A phenylalanine on a loop marked the site on the target, large ribosomal subunit protein bL9. Its ring adjoined a patch of aliphatic side chains, which continued along a helix bearing isoleucines, leucines and lysines.

Target sequence: MKVILLEELEGRGSFGDIITVKDGFANNYLIPRKLALPATEGNIKHIQSILSQKARKLEKIRTQAQELAKKLDGAEITIKKPVGQNGKLFGAITTSDIAKALNEKGFNVDKKQIIISSPIKNLGLYTIKVRLHNDIYASIKVNVEEQK

Starting design, a 68-residue minibinder: SNNMTPEEKYIMLLFAAYIILYKFRQRGMGEKEIRKEFKRGLRKNKKKLGMDEVSDEAILEIYRVLIE

Co-folded model of the target and the binder:
């Protein structure tokens, strides 16, 4: 019978391999000890169906992130902060400040997704990255203005 | 292995991920230990498939989708 290996079996195969073994060896040793699963057409089809659904879900998540990246890329937000006598902000712009401004514009972005490469301590226009998914980023512009 | 398209490699990676998860659940391991061993095992499998571009974050996303 054919079985899917759950462990490396020296001389027979690695975990995940489908091998043919004697029925007695499968039924009386491998399967009861959870060293293999029956590789029936039904079990393989069932696993393939589950994996097809999971692969589609993973692709949907990726596609949604790509669409959000297109919408965010090149977007500009304005953050108004008070400045001190030296013209510097009293504190650096935080990821929370940026996330709040993005959410006010209708973008659902968590502060953990925001990447600030260097501290923003002055007024001006800055480019920052937002991570939307593995290897999917958007670049946004942050305009830091004086709050009067 | 040599002849696989990137899509076929990805399906093989998902199959390996399913088998890893099944194996450790059958042993009655706790979720934290399963997640650790899943990450370790899938790193080995991606390397065998030549899929070095698959990050640790991608591995954990596969984990989260498979446990649902």
């Amino acid at each position: 019978m054919k079985v899917i290996l759950l462990e490396e079996l020296e001389g027979r195969g690695s975990f995940g391999d489908i091998i043919t073994v004697k029925d007695g060896f499968a039924n009386n040793y491998l399967i009861p000890r959870k060293l293999a699963l029956p590789a029936t057409e039904g079990n393989i089809k069932h696993i393939q169906s589950i994996l097809s659904q999971k692969a589609r879900k993973l692709e949907k998540i990726r596609t949604q992130a790509q669409e959000l990246a297109k919408k965010l890329d090149g977007a500009e937000i304005t953050i108004k902060k008070p400045v001190g006598q030296n013209g510097k902000l009293f504190g650096a712009i935080t990821t929370s400040d940026i996330a709040k401004a993005l959410n006010e514009k209708g973008f659902n972005v968590d502060k953990k997704q925001i990447i600030i490469s260097s501290p923003i301590k002055n007024l001006g226009l800055y480019t920052i990255k937002v991570r939307l998914h593995n290897d999917i980023y958007a670049s946004i512009k942050v305009n830091v203005e004086e709050q009067k | 292995s040599n002849n696989m398209t990137p899509e076929e490699k990805y399906i093989m990676l998902l199959f390996a991920a399913y088998i890893i998860l099944y194996k450790f659940r059958q042993r009655g391991m706790g979720e934290k230990e399963i997640r650790k061993e899943f990450k370790r095992g899938l790193r080995k499998n991606k390397k065998k498939l030549g899929m070095d571009e698959v990050s640790d974050e991608a591995i954990l996303e596969i984990y989260r989708v498979l446990i649902e």

All structures and outcomes were computed, so each change in binding was a prediction rather than a measurement.

The binder's first helix reached from target Leu58 to the loops carrying target Phe15, Leu6 and Glu7. Its second helix also touched target Phe15, and its third lay against target Lys54, Lys57 and Leu58. Both chains had a phenylalanine at position 15. Each round was built on and compared with the working design, the best variant up to that point.

Round 1 tested Tyr22Ala in the binder's first helix, where the tyrosine had rested against target Leu6 and Leu37. The mutation was predicted to impair binding. No reliable bound structure emerged, but a methyl group probably left bare the hydrophobic surface that the ring had covered.

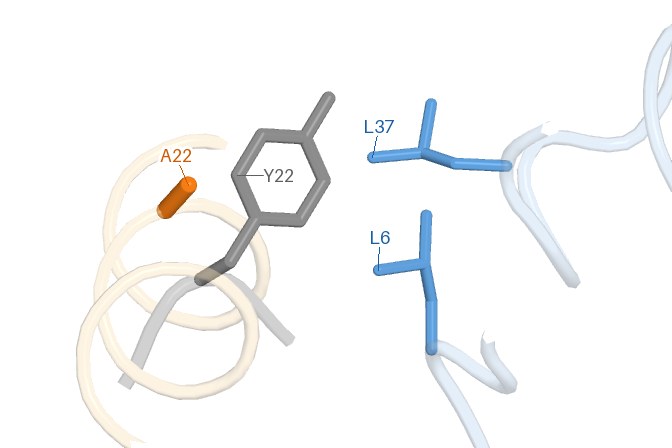
Tyr22Ala beside target Leu6 and Leu37, with the old side chain gray, the new one orange and target residues blue. Dashes in these pictures mark polar contacts in a single prediction; a bond that most other predictions lack is treated as absent in the text.

Round 2 combined Ile20Trp/Ser55Asn. Binder Ile20, in the first helix, had contacted target Phe15, while the binder's loop residue Ser55 only grazed target Asn134. The pair was inferior by the score, and its placement on the target was uncertain. The indole may have been too bulky beside the phenyl ring, although neither mutation was tested alone.

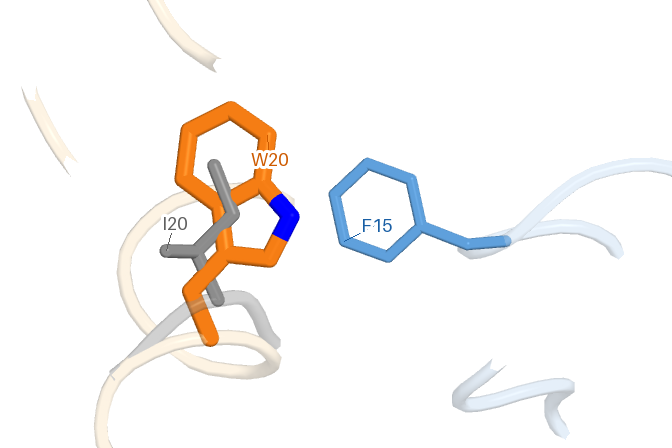
Ile20Trp near target Phe15, with the variant laid onto the earlier design's pose.

In round 3, Val65Tyr replaced a third-helix valine that sat among target Lys54, Lys57 and Leu58 and shared a backbone hydrogen bond with that Lys54. The modelled interface deteriorated. The tyrosine's contacts could not be assigned with confidence; plausibly, a long aromatic side chain did not fit where the two helices ran close together.

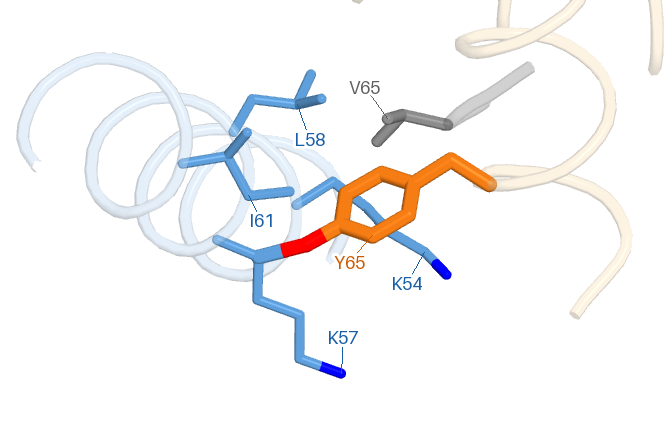
Val65Tyr with target Lys54, Lys57, Leu58 and Ile61.

Round 4 put Val65Trp into the same niche between the target's lysines and Leu58. This variant was inferior by the score and gave no dependable pose. As with tyrosine, crowding by a large, rigid ring was the likely problem.

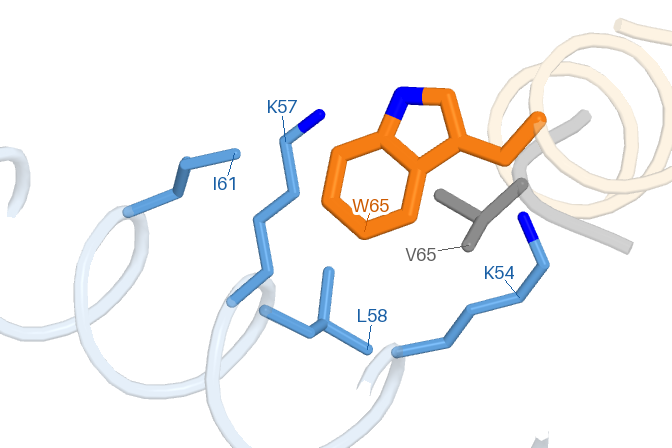
Val65Trp with target Lys54, Lys57, Leu58 and Ile61.

Leu14Val, in round 5, shortened a first-helix side chain that had leaned on target Ala55 and Leu58. It was predicted to impair binding, and the bound arrangement was left in doubt. Valine may have fallen short of the target helix, and its branching next to the backbone also tends to suit helices less well.

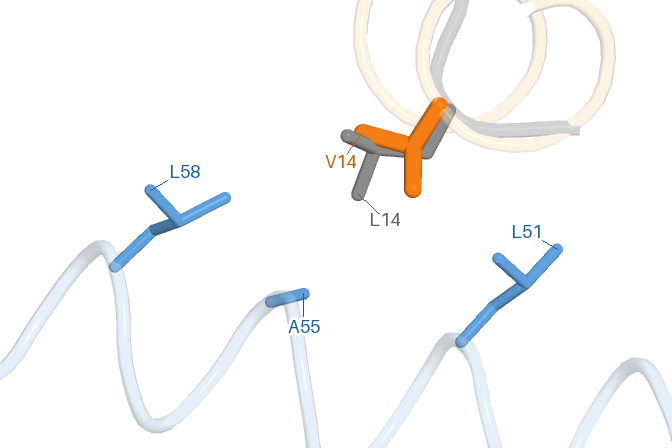
Leu14Val laid onto the earlier design's pose, with target Leu51, Ala55 and Leu58.

Round 6 introduced Glu61Tyr in the third helix. The glutamate had lain against target Leu58 and formed a hydrogen bond with target His133. With tyrosine there, the modelled interface deteriorated. No trustworthy contacts could be read, but the ring presumably could not offer the histidine an acceptor where the carboxylate had.

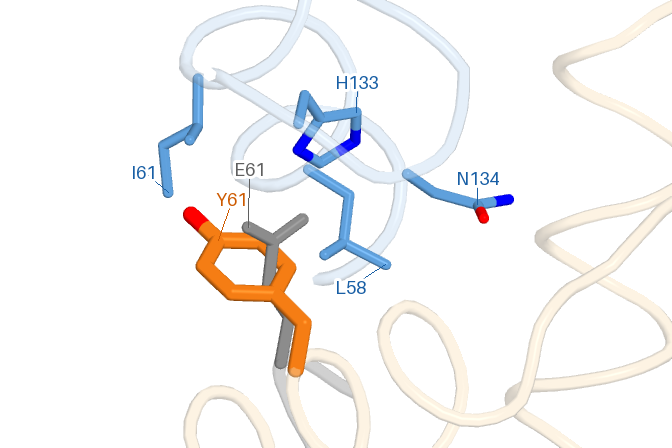
Glu61Tyr with target Leu58, Ile61, His133 and Asn134.

Round 7 paired Ala16Ile/Lys48Asn, in the first and second helices. The alanine had just brushed target Phe15, and the lysine had done the same with target Ser14. Together the mutations were predicted to impair binding. The complex could not be modelled with confidence, and such faint original contacts did not explain the result.

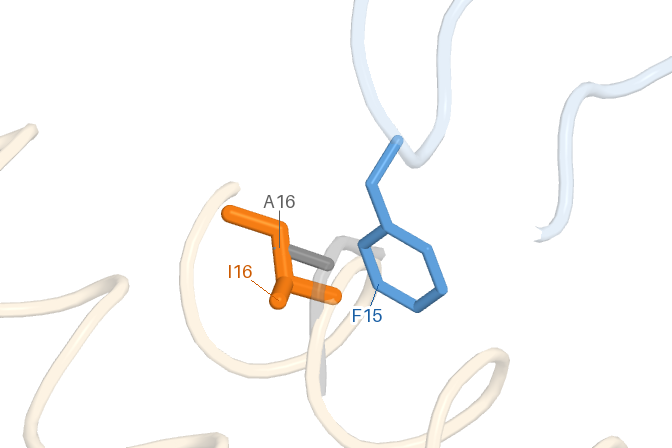
Ala16Ile next to target Phe15.

In round 8, Asn45Phe altered a second-helix residue that touched target Phe15. Predicted binding was essentially unchanged, and the working design kept its asparagine. The new phenylalanine met the same target ring, which suggested that an aromatic partner offered no net advantage over a polar one here.

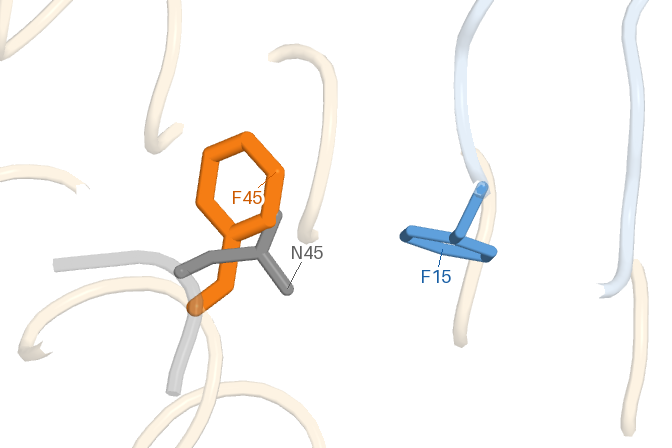
Asn45Phe next to target Phe15.

Round 9 tested Ile19Gly in the first helix, where the isoleucine had nestled among target Ile4, Leu6 and Phe15. By the score the variant was inferior, and it had no well-defined position on the target. Glycine probably left a gap in this hydrophobic cluster, and its flexibility may also have loosened the helix.

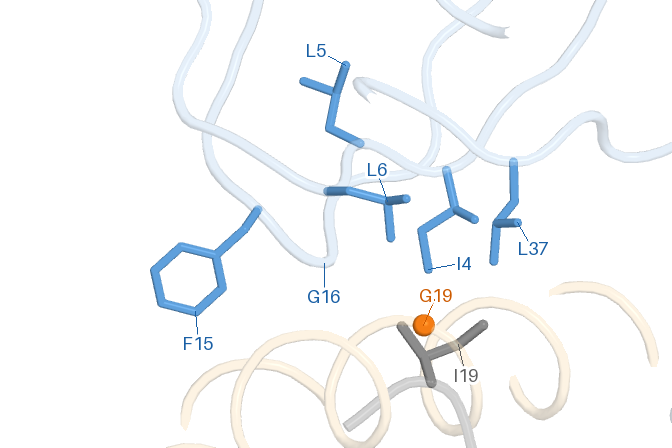
Ile19Gly among target residues including Ile4, Leu6 and Phe15.

Round 10 made two conservative changes in the first helix, Leu14Ile/Tyr18Phe. The leucine had contacted target Ala55 and Leu58, and the tyrosine had covered target Ile47, Ile50 and Leu51. The modelled interface deteriorated, leaving no reliable geometry to inspect. The shifted branch point, the missing hydroxyl or both could have been responsible.

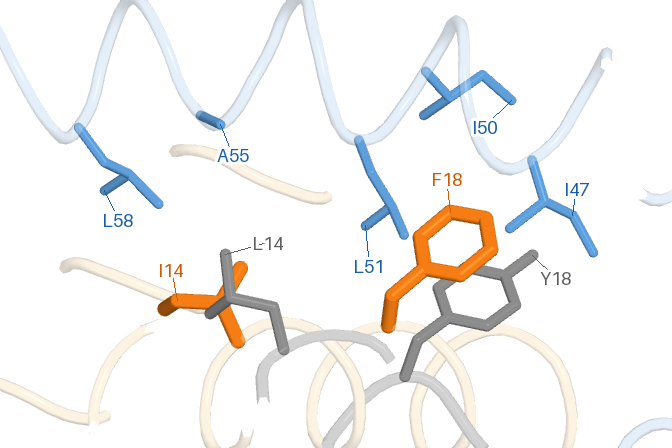
Leu14Ile/Tyr18Phe along target Ile47, Ile50, Leu51, Ala55 and Leu58.

Phe15Ser/Gln26Trp followed in round 11, also in the first helix. Binder Phe15 had bridged target Ile4, Gly16, Ile47 and Leu51, whereas binder Gln26 scarcely reached target Lys34. The combination was predicted to impair binding and yielded no convincing complex. Placing a small polar residue in a hydrophobic hollow seemed the likelier cause, though the tryptophan's share could not be separated.

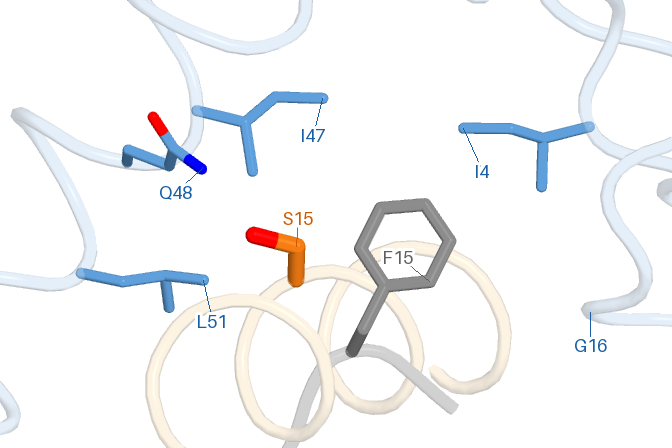
Binder Phe15Ser with target Ile4, Gly16, Ile47, Gln48 and Leu51.

Round 12 changed two first-helix neighbours with Tyr22Val/Lys23Ile. The tyrosine had covered target Leu6 and Leu37, and the lysine had lain against target Glu7 in a salt bridge. This variant was inferior by the score, so the starting sequence remained the working design. Its pose was uncertain, but reduced hydrophobic cover and the loss of a charge pair were both plausible costs.

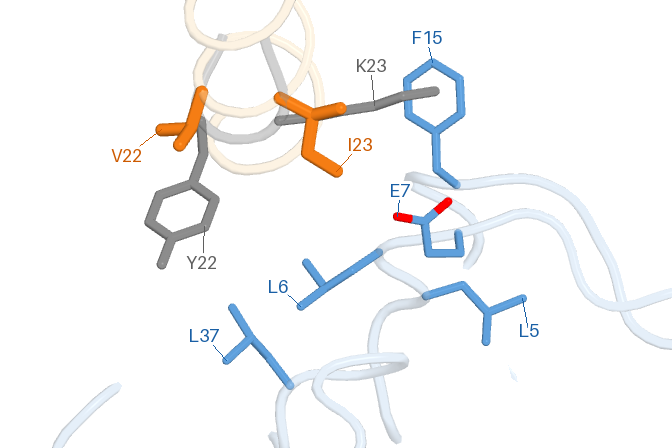
Tyr22Val/Lys23Ile near target residues including Leu6, Glu7 and Leu37.

In round 13, Leu66Met replaced a leucine near the end of the third helix that contacted target Lys54. The mutation was predicted to improve binding greatly and entered the working design. Methionine touched the same lysine, so the contacts alone did not explain the size of the gain. Its flexible, unbranched chain may have fitted more closely along the lysine's aliphatic stem.

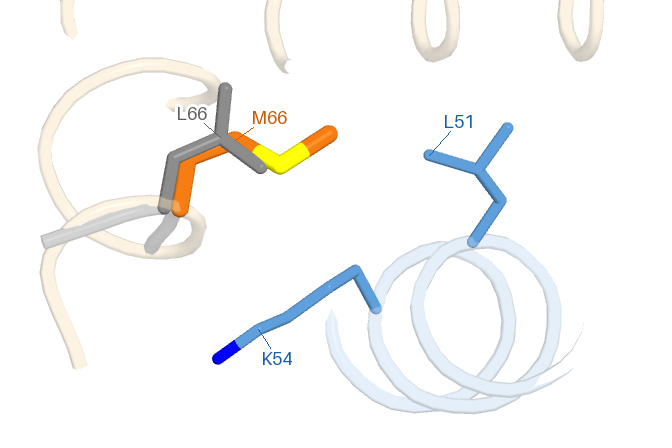
Leu66Met with target Leu51 and Lys54.

Round 14 applied the same exchange to the first helix as Leu14Met, at the leucine facing target Ala55 and Leu58. The modelled interface deteriorated sharply. Methionine kept target Leu58 but touched Lys54 in place of Ala55, and binder Ile62 lost its own contact with that Leu58. Taken with the valine and isoleucine variants, this suggested that the position needed leucine's particular shape as well as its hydrophobicity.

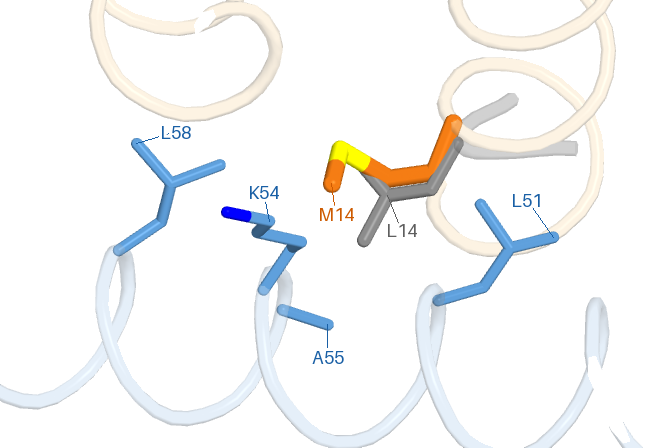
Leu14Met with target Leu51, Lys54, Ala55 and Leu58.

Val65Ala, in round 15, trimmed the third-helix valine lodged among target Lys54, Lys57 and Leu58. The variant was far inferior by the score and could not be placed reliably. Alanine probably underfilled a space that tyrosine and tryptophan had overfilled.

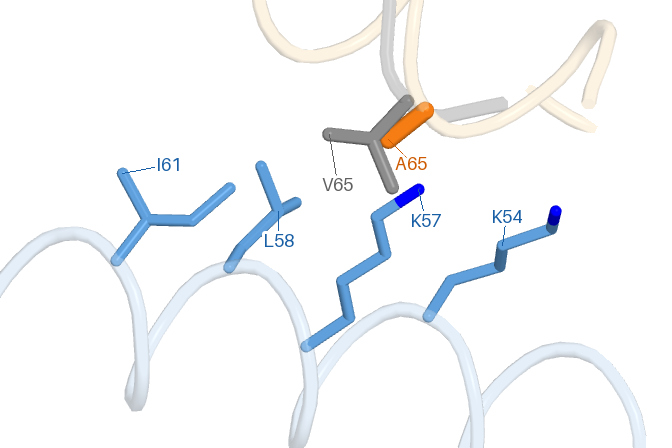
Val65Ala with target Lys54, Lys57, Leu58 and Ile61.

Round 16 tested binder Phe15Met, where the working design's ring touched target Ile4, Ile47 and Leu51. The change was predicted to impair binding. Methionine retained the latter two but no longer reached Ile4. Binder Ile19 also lost target Ile4, and binder Lys23 lost both its contact with target Leu6 and its hydrogen bond to that residue's backbone. The broad ring may therefore have helped to seat the whole first helix.

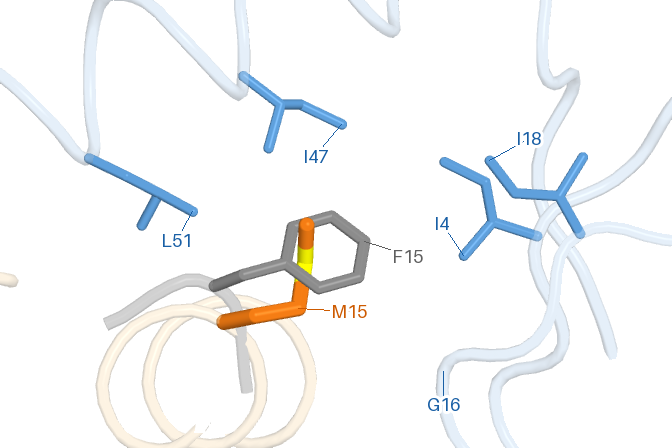
Binder Phe15Met with target Ile4, Gly16, Ile18, Ile47 and Leu51.

In round 17, Ile62Met altered a third-helix residue resting on target Leu58. The result was inferior by the score, and the methionine only skimmed that leucine. Binder Ala16 gained a contact with target Phe15, but binder Leu14, Ile19 and Ile20 parted from target Leu58, Ile4 and Phe15, respectively. The compact isoleucine apparently supported packing well beyond its own position.

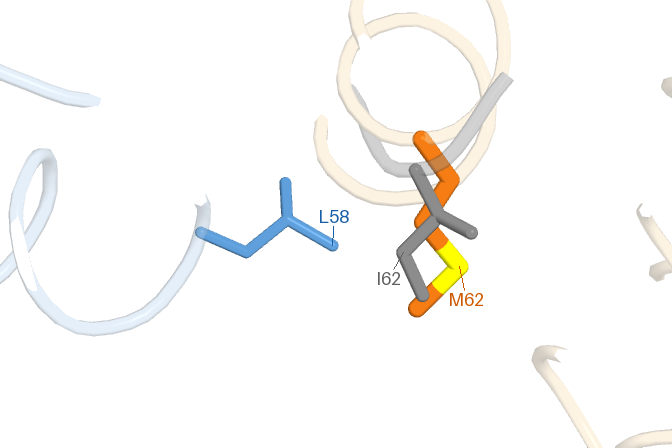
Ile62Met beside target Leu58.

Round 18 combined Ile19Leu/Ile20Leu in the first helix. In the working design, both isoleucines touched target Phe15, and the first also touched target Ile4. The modelled interface improved, and both mutations were carried forward. The leucines kept those contacts, and binder Leu19 also reached target Leu6, as isoleucine had in the starting design. Better reach or leucine's greater helix preference could have helped, but neither mutation could be credited alone.

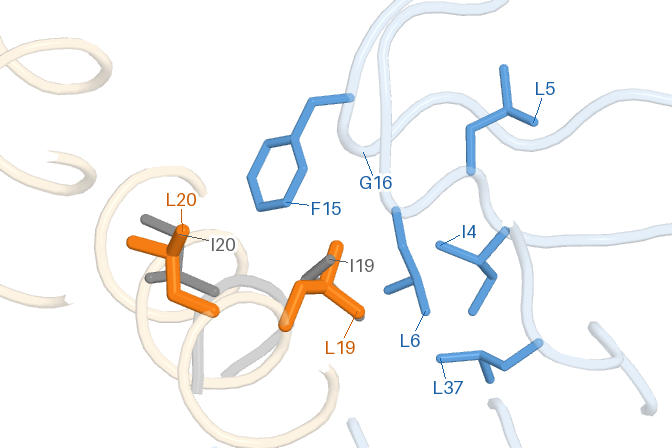
Ile19Leu/Ile20Leu among target residues including Ile4, Leu6 and Phe15.

The best design overall carried Ile19Leu/Ile20Leu/Leu66Met. It was far superior to the start by the score, and its interface was predicted with confidence.

Final sequence: SNNMTPEEKYIMLLFAAYLLLYKFRQRGMGEKEIRKEFKRGLRKNKKKLGMDEVSDEAILEIYRVMIE

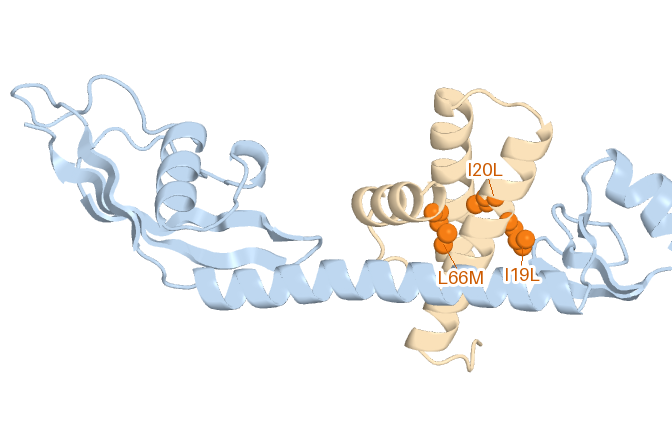
The final complex, with the target pale blue, the binder pale orange and side chains that differ from the start as orange spheres.

The predictions favored a binder that covered this target's hydrophobic surface with closely matched side chains. In the first helix, that meant an aromatic Phe15 spanning target Ile4, Ile47 and Leu51, Tyr22 over target Leu6 and Leu37, and the pair Leu19 and Leu20 beside target Phe15. Binder Tyr18 covered target Ile47 and Ile50, although it was never varied alone. Along the target helix from Lys54 to Leu58, the preferred binder residues were Leu14, a branched Ile62, a compact Val65 and a flexible Met66, the one single mutation to give a large predicted gain.

Polar partners bordered this core in the final model: binder Lys23 and Arg27 with target Glu7, and binder Glu57, Glu61 and Glu68 with target Arg131, His133 and Lys57, respectively. Of these, only Glu61 was tested alone, and it was favored over tyrosine. Binder position 45 accepted either asparagine or phenylalanine. The predictions argued against stripping the side chains at binder positions 19 and 22, against either alanine or a large ring at 65, and against methionine at 14, 15 or 62, where shape appeared to matter as much as hydrophobicity.